The starting design was a 65-residue minibinder that laid two helices against its target, a response regulatory domain-containing protein from Alphaproteobacteria. All structures and effects described here were computed from models of the interface, not measured.

Target sequence: MPLSGKRILVVEDEPIIAFALEDMLLEDGADVVAVGSLEEGLDQAEAGVFDFAILDINLHGEKSYPIAFRLGSKGVRFVFASGYGDAEHPEELAHVTTLTKPYVLADIRNIAVGG

Starting binder sequence: PSIEELRERIRILRALLFRLAEIYMLMKRSGEPPSEEIYRMFFEIAREIQRLKRELRRAEAAAAQ

The two are predicted to dock like this:
Amino acid sequence: MPLSGKRILVVEDEPIIAFALEDMLLEDGADVVAVGSLEEGLDQAEAGVFDFAILDINLHGEKSYPIAFRLGSKGVRFVFASGYGDAEHPEELAHVTTLTKPYVLADIRNIAVGG
Amino acid sequence: PSIEELRERIRILRALLFRLAEIYMLMKRSGEPPSEEIYRMFFEIAREIQRLKRELRRAEAAAAQ
């Protein structure tokens, strides 16, 4: 299993997308925590231990950047998923890989494995 | 059904589920609300995948005895 032993945080407010990501990552052997809100994502970023995270930029009208900053401070690798690939990030996050929706789910898998 | 047949069914349904997720993302990009039909189809496929996964786990456990 290419993701065996990896613990992955998915923060995605669209249930269809969250389910598809979780199902794919679980099939590859990962332990997955999937949450749908900024508050839940912050709770997980603070209390949890993760090897990788996938963050939707917009969560019910709020930006996920606070989650990204917390994960970054803990050295956790992550990527953004954007529904509209032209979103500007804060300067501190300009280097973060951003996948424009609709993305090929295999690209998420490859990035998770590669890191 | 055999373990191989269950795995193949799950693989096929997973591909459909992923395609629906991609279609949903396209609808969100265009600003359209997701149709009730897309949610219904997704939920039905997701439920069937979970049913088959339970059946597969049971079959794998029996084979390991």

The binder's first helix made most of the contacts. At one end, R14 formed salt bridges with target D23 and E27, while L17 rested on target F19 and F18 on target A20, M24 and L105. Further along, Y24 and K28 held target E14 through a hydrogen bond and a salt bridge, and M25, L26 and R29 met the target loops carrying P102 and Y84. From the second helix, Y39, F42 and A46 covered target I16 and F19, and K53 paired with target D23.

The first variant was M25F, at a methionine that lay among target I17, K101, P102 and Y103. Computed binding went down, and the binder could no longer be placed with confidence. A flexible methionine can probably thread between the target's helix and loop where a rigid ring cannot.

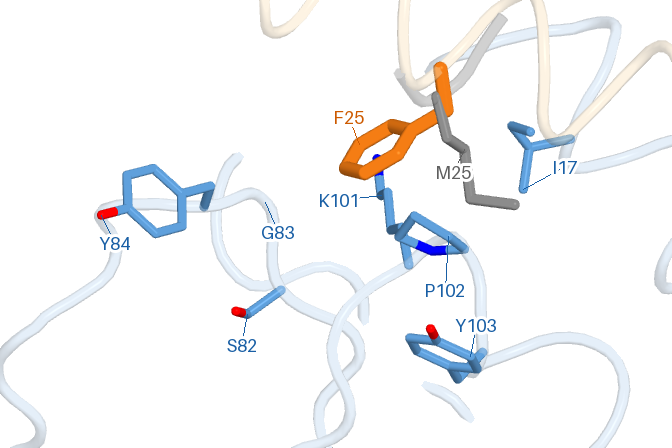
M25F near target I17, Y84 and K101 to Y103, with the old side chain gray, the new one orange and target residues blue. Here and below, any dashes link polar atoms that lie close in one sampled model; the description keeps to bonds found in a majority of the models.

R14K changed the arginine that bridged target D23 and E27. This lowered computed binding and left the pose uncertain, so R14 stayed. Lysine keeps the charge, but its single amino group is presumably less able than arginine's broad guanidinium to engage both carboxylates.

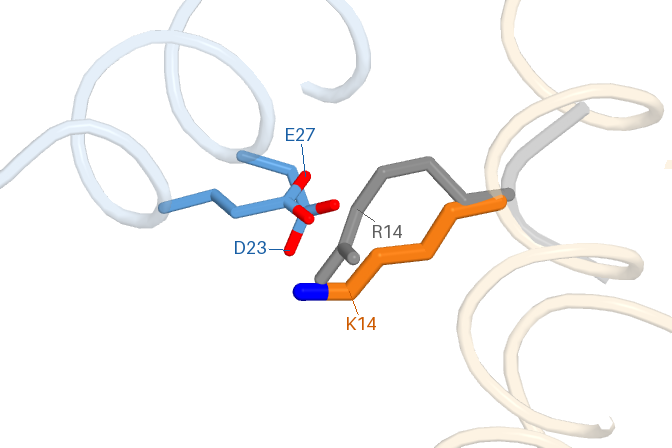
R14K beside target D23 and E27.

E22G removed a first-helix side chain that only grazed target P102 to L105. Computed binding fell, and there was no reliable pose to inspect. With so little contact to lose, the cost may have come from glycine's tendency to loosen a helix.

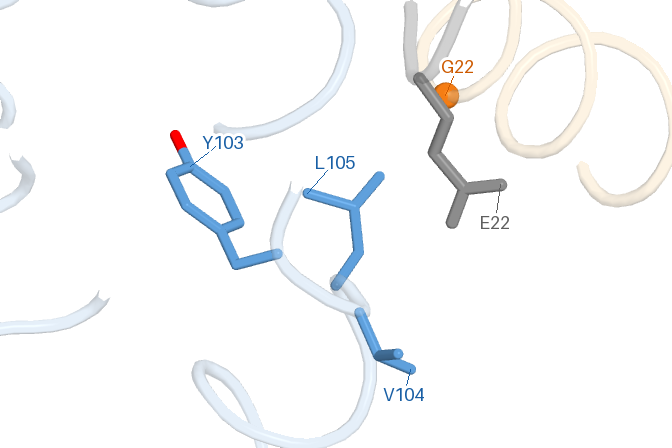
E22G opposite target Y103, V104 and L105.

Still on the starting sequence, R29F replaced an arginine that leaned on target Y84 from the far end of the first helix. Computed binding went up sharply, and this became the working design. The ring lay against target K101. Elsewhere, binder E22 gained a hydrogen bond to the backbone of target L105 and binder F43 reached target P15, although some contacts were lost, including R14's salt bridge to target E27. The gain may have reflected a resettling of the whole interface more than the ring's own contact.

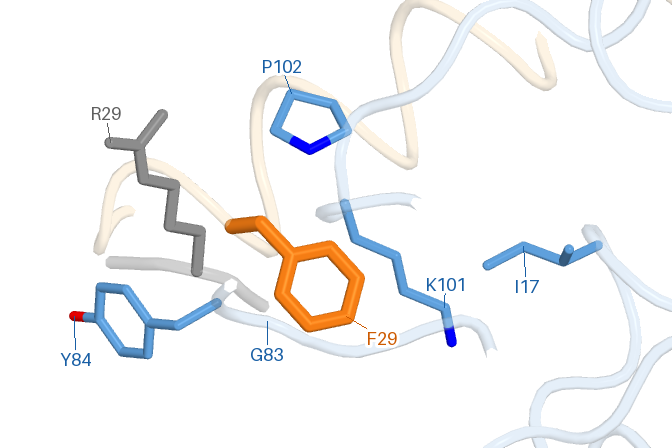
R29F among target G83, Y84, K101 and P102.

On the second helix, F42L changed a phenylalanine that spanned target I16 and F19. The result was a drop in computed binding, and F42 was retained. Leucine kept the contact with I16 but missed F19, and binder Y24 lost its hydrogen bond to target E14. The smaller side chain seemed unable to cover both hydrophobic residues, which lie a turn apart on the target helix.

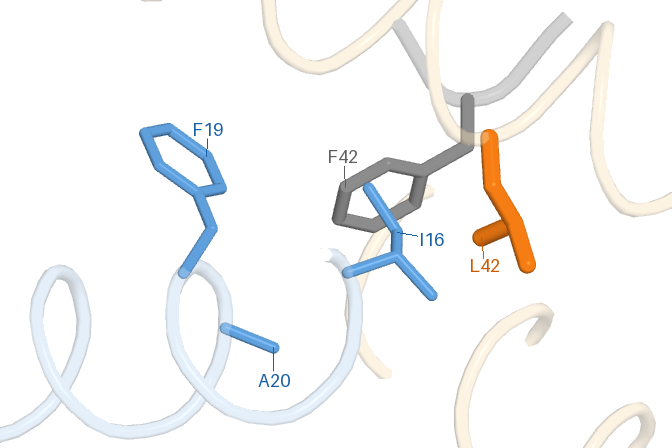
F42L against target I16, F19 and A20.

F18Y added a hydroxyl to the first-helix ring that now sat against target A20, D23, M24 and L105. Computed binding rose by a large margin, and Y18 joined F29 in the working design. The tyrosine hydrogen-bonded to target D23 and to the backbone of M24 while keeping most of the packing. Binder R14 also recovered its bridge to target E27, though K53 lost its own to D23. Tyrosine probably suited this spot because it lies where a hydrophobic patch meets an acidic one, offering partners for both ring and hydroxyl.

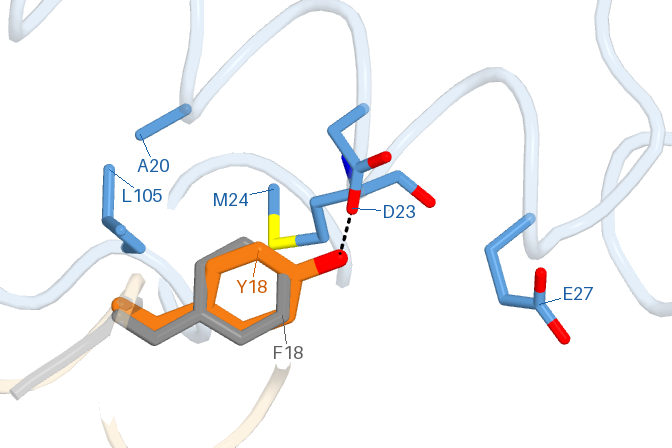
F18Y with target A20, D23, M24, E27 and L105.

The next variant combined three mutations, F29R/F43W/Q50E. Binder F29 had been touching target G83 and K101, F43 covered target P15, I16 and F19, and Q50 just brushed F19. Computed binding stayed about level, and none of the three was adopted. The arginine lay on target Y84 and P102, the tryptophan covered the same residues as F43 had, and the glutamate made no lasting contact. Each change may have been tolerated, or their effects may have cancelled.

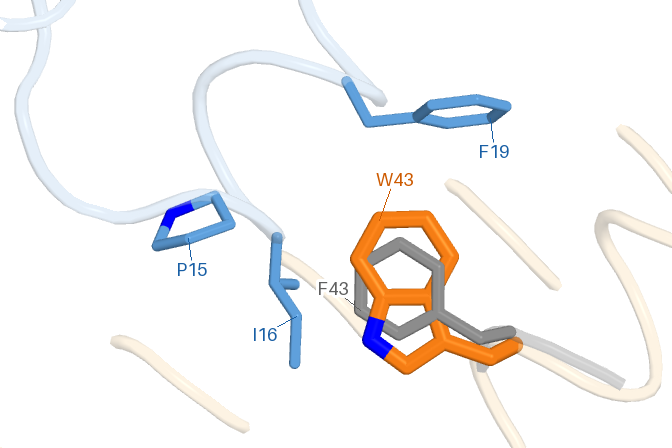
F43W, from F29R/F43W/Q50E, over target P15, I16 and F19.

F29R was then made alone, taking the ring away from target G83 and K101. There was no appreciable change in computed binding, and F29 remained. Arginine again found target Y84 and P102, and binder M25 picked up K101. Thus the exchange that had mattered so much earlier could now be undone at little cost. Perhaps Y18 anchored the helix well enough to make position 29 less important, a reminder that a mutation's value depends on its background.

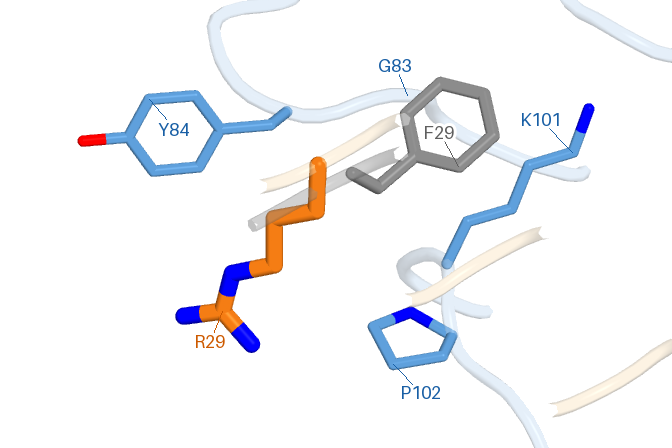
F29R beside target G83, Y84, K101 and P102.

F42L was tried in the Y18 background, where the phenylalanine touched target I16, F19 and A20. Computed binding went down here too. Leucine reached only I16, and its binder neighbour F43 came away from target P15 and I16. New contacts from binder L17, Q50 and K53 evidently did not compensate. The same result in two backgrounds suggested that the reach of the ring itself mattered.

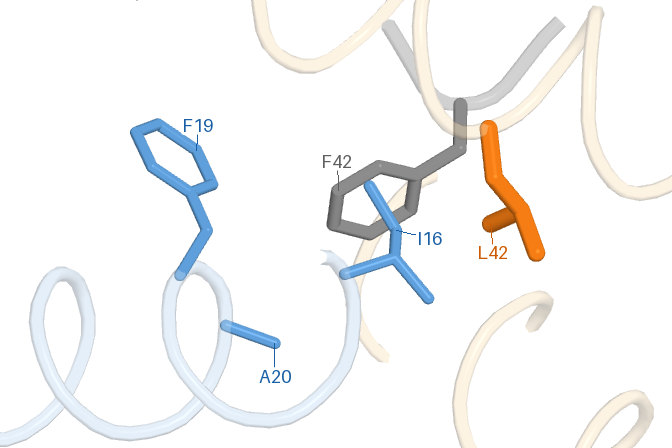
F42L facing target I16, F19 and A20.

E22M replaced the glutamate that now lay along target V104 and L105 and hydrogen-bonded to the L105 backbone. Computed binding declined, so the glutamate was kept. Methionine touched target Y103 and V104 but made no such hydrogen bond. Its packing was probably too little return for the lost polar anchor.

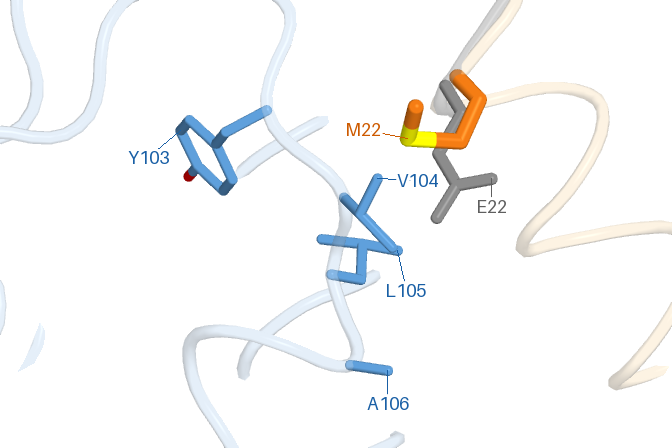
E22M alongside target Y103 to A106.

R14F/E22R/A46S altered the arginine paired with target D23 and E27, the glutamate at target V104 and L105, and a second-helix alanine resting on target F19. Computed binding fell steeply, and the model gave no trustworthy placement. Phenylalanine cannot form salt bridges, arginine cannot accept a hydrogen bond as glutamate does, and serine puts a polar group against a hydrophobic ring. Any of these could have contributed, and their shares could not be separated.

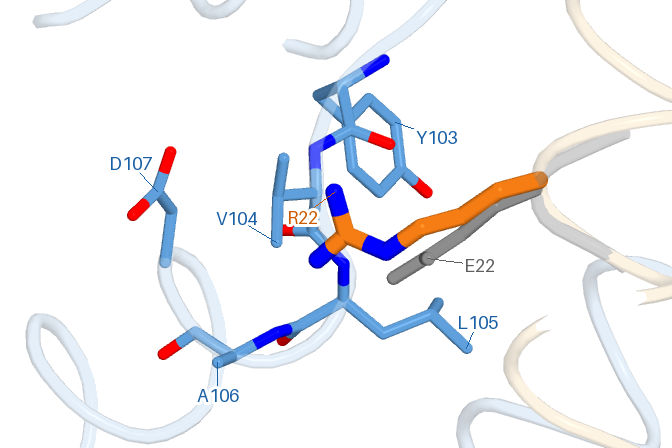
E22R, from R14F/E22R/A46S laid onto the earlier design's pose, near target Y103 to D107.

E22Y/I49F/R58E changed the same glutamate at target V104 and L105, together with two second-helix residues that had no consistent contact with the target. Computed binding went up, and all three entered the working design. Y22 gave up the backbone hydrogen bond and settled on target P102 and Y103, F49 reached target F19 and D23, and E58 still had no steady partner. Binder Y18, M25 and Q50 also gained packing, while L17 largely withdrew from target F19. The added aromatic surface plausibly outweighed the lost bond, but no variant isolated any one of these mutations.

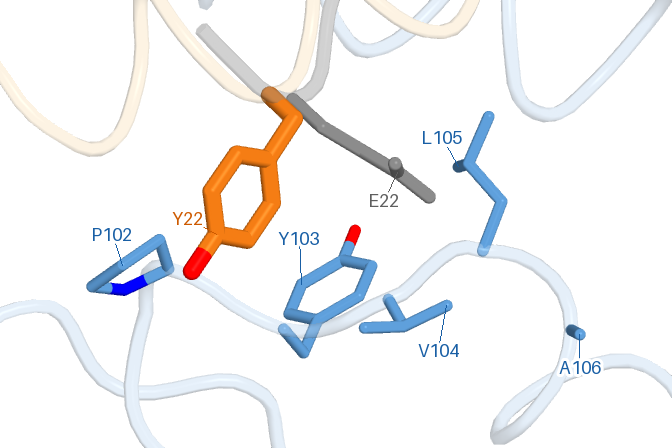
E22Y, from E22Y/I49F/R58E, along target P102 to A106.

Q50M exchanged a second-helix glutamine that now rested on target F19. Computed binding hardly moved, and Q50 stayed. Methionine touched the same ring and the other contacts were unaltered, suggesting that a more hydrophobic side chain had little to add here.

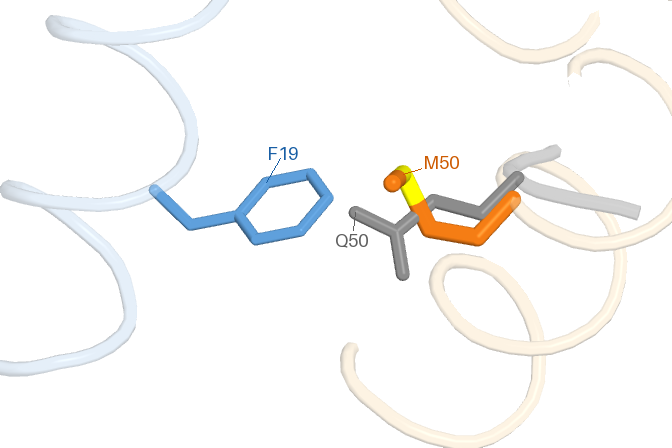
Q50M next to target F19.

F42P put proline in place of the phenylalanine lying across target I16 and F19. A large fall in computed binding followed. Proline touched only I16, and binder Y39, a turn away, lost its own contact with that residue. Besides removing the ring, proline lacks the amide hydrogen used in helical hydrogen bonds, so it may also have distorted this part of the second helix.

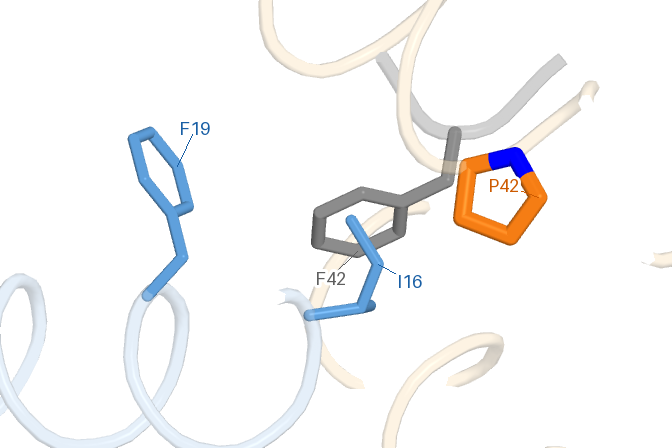
F42P opposite target I16 and F19.

With Q50D, the glutamine on target F19 became a shorter, charged residue. Computed binding was essentially unchanged, and the working design stood. Aspartate still touched F19. Since amide, thioether and carboxylate fared alike, this position probably sat at the rim of the interface and contributed little.

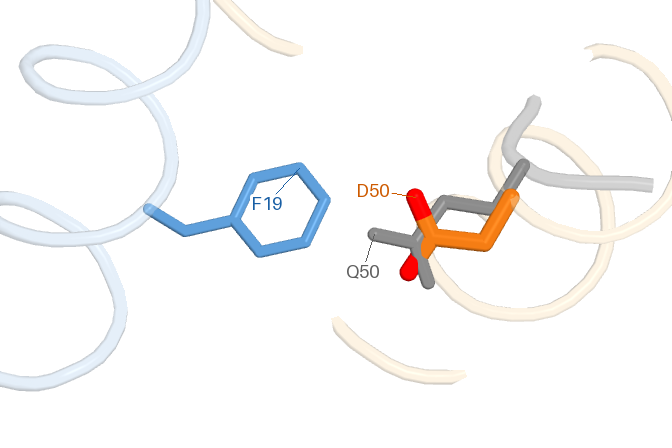
Q50D next to target F19.

L17V/F43W/Q50M involved a leucine that only skimmed target F19, a phenylalanine on target P15 and I16, and the glutamine on F19. Together they left computed binding about where it was, and they were not carried forward. All three new side chains touched target F19, and the tryptophan also kept P15 and I16, but binder Y24 lost contact with target I17. F19 may already have been covered well enough that further packing brought little.

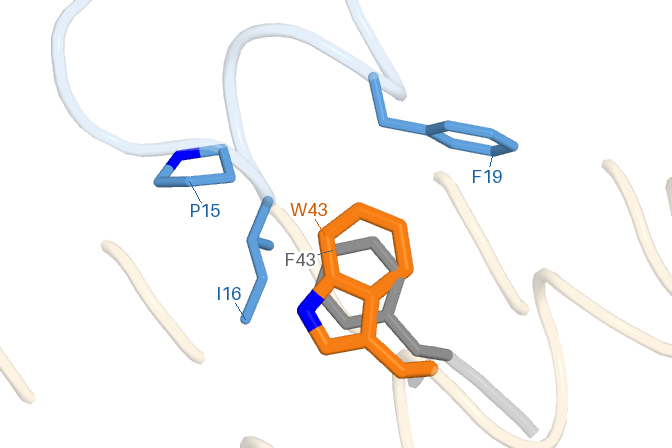
F43W, from L17V/F43W/Q50M, with target P15, I16 and F19.

Y18F/F42S/Q50M changed the tyrosine hydrogen-bonded to target D23 and M24, the ring across target I16 and F19, and the glutamine beside F19. Computed binding went down a long way. F18 still packed but made neither hydrogen bond, S42 touched only target I16, and M50 stayed on F19. Target E14 also lost its hydrogen bond from binder Y24 and its salt bridge with K28, which turned to target E12 and D13. Because Q50M alone had been neutral, the changes at 18 and 42 were the likely causes, in unknown proportion.

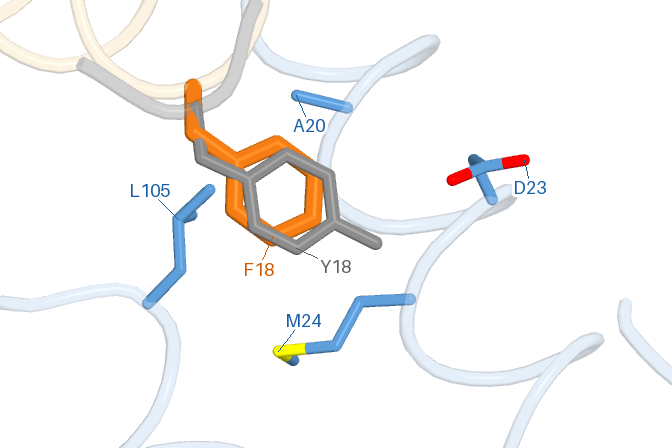
Y18F, from Y18F/F42S/Q50M, among target A20, D23, M24 and L105.

Y39F took the hydroxyl off a second-helix tyrosine that lay against target I16. Computed binding held steady, and Y39 was kept. The phenylalanine maintained that contact and also touched target P15. The hydroxyl had made no hydrogen bond to the target, which may be why it was dispensable here.

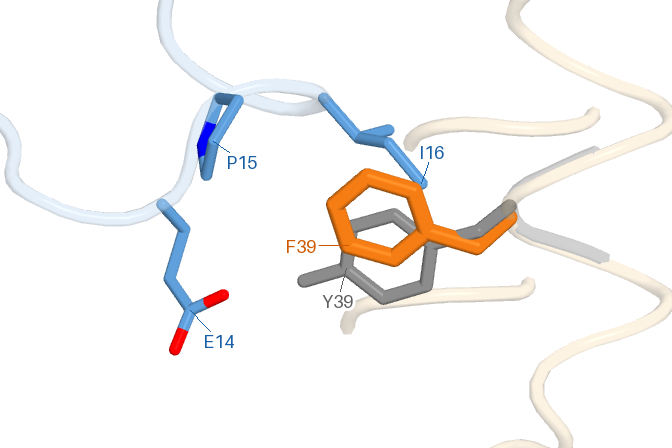
Y39F near target E14, P15 and I16.

L26M replaced a first-helix leucine in contact with target P102. This made no real difference to computed binding, and the leucine remained. Methionine met the same proline, so either hydrophobic side chain appeared adequate for this small contact.

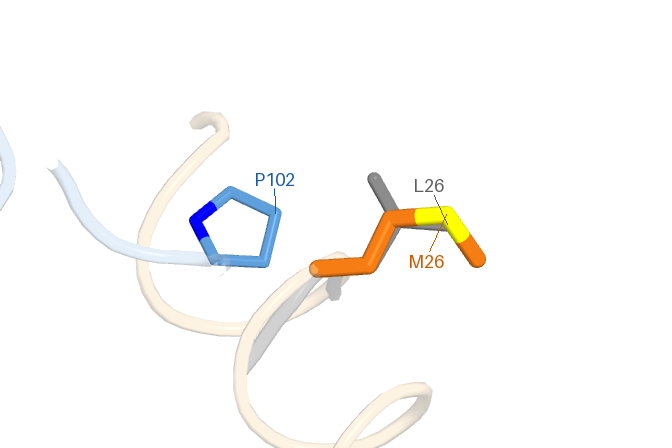
L26M beside target P102.

The best design overall was therefore F18Y/E22Y/R29F/I49F/R58E, with computed binding far above that of the start and a confidently predicted interface.

Final binder sequence: PSIEELRERIRILRALLYRLAYIYMLMKFSGEPPSEEIYRMFFEIAREFQRLKRELREAEAAAAQ

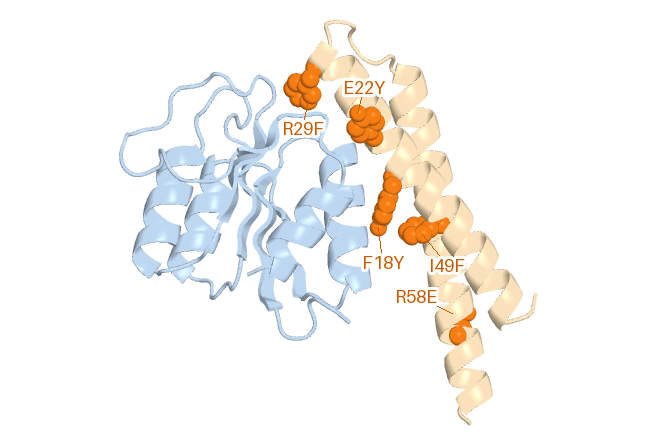
The whole final complex, with the target pale blue, the binder pale orange and the side chains that differ from the start as orange spheres.

Taken together, the predictions favor a binder that covers the hydrophobic face of the target helix around I16 and F19 and supplies polar partners for the acids at either end. At target D23 and E27, they favor arginine at binder position 14 and tyrosine at 18, whose hydroxyl gave a large computed gain on its own. At target E14, the best model keeps binder Y24 and K28, although neither was varied. Across target I16 and F19, the clearest preference is for phenylalanine at binder position 42.

Against the target's loops, the predictions favor flexible methionine at binder position 25. Position 22 did well as a hydrogen-bonding glutamate, or as tyrosine in the company of F49 and E58. Phenylalanine at 29 raised computed binding greatly at first, but arginine served about as well once Y18 was present. Binder positions 17, 26, 39, 43 and 50 tolerated the substitutions tried, some only in combination, without predicted benefit. The models argue against a smaller side chain at 42, glycine or proline at the helical positions tested, phenylalanine at 25, methionine at 22, and giving up either the arginine at 14 or the hydroxyl at 18.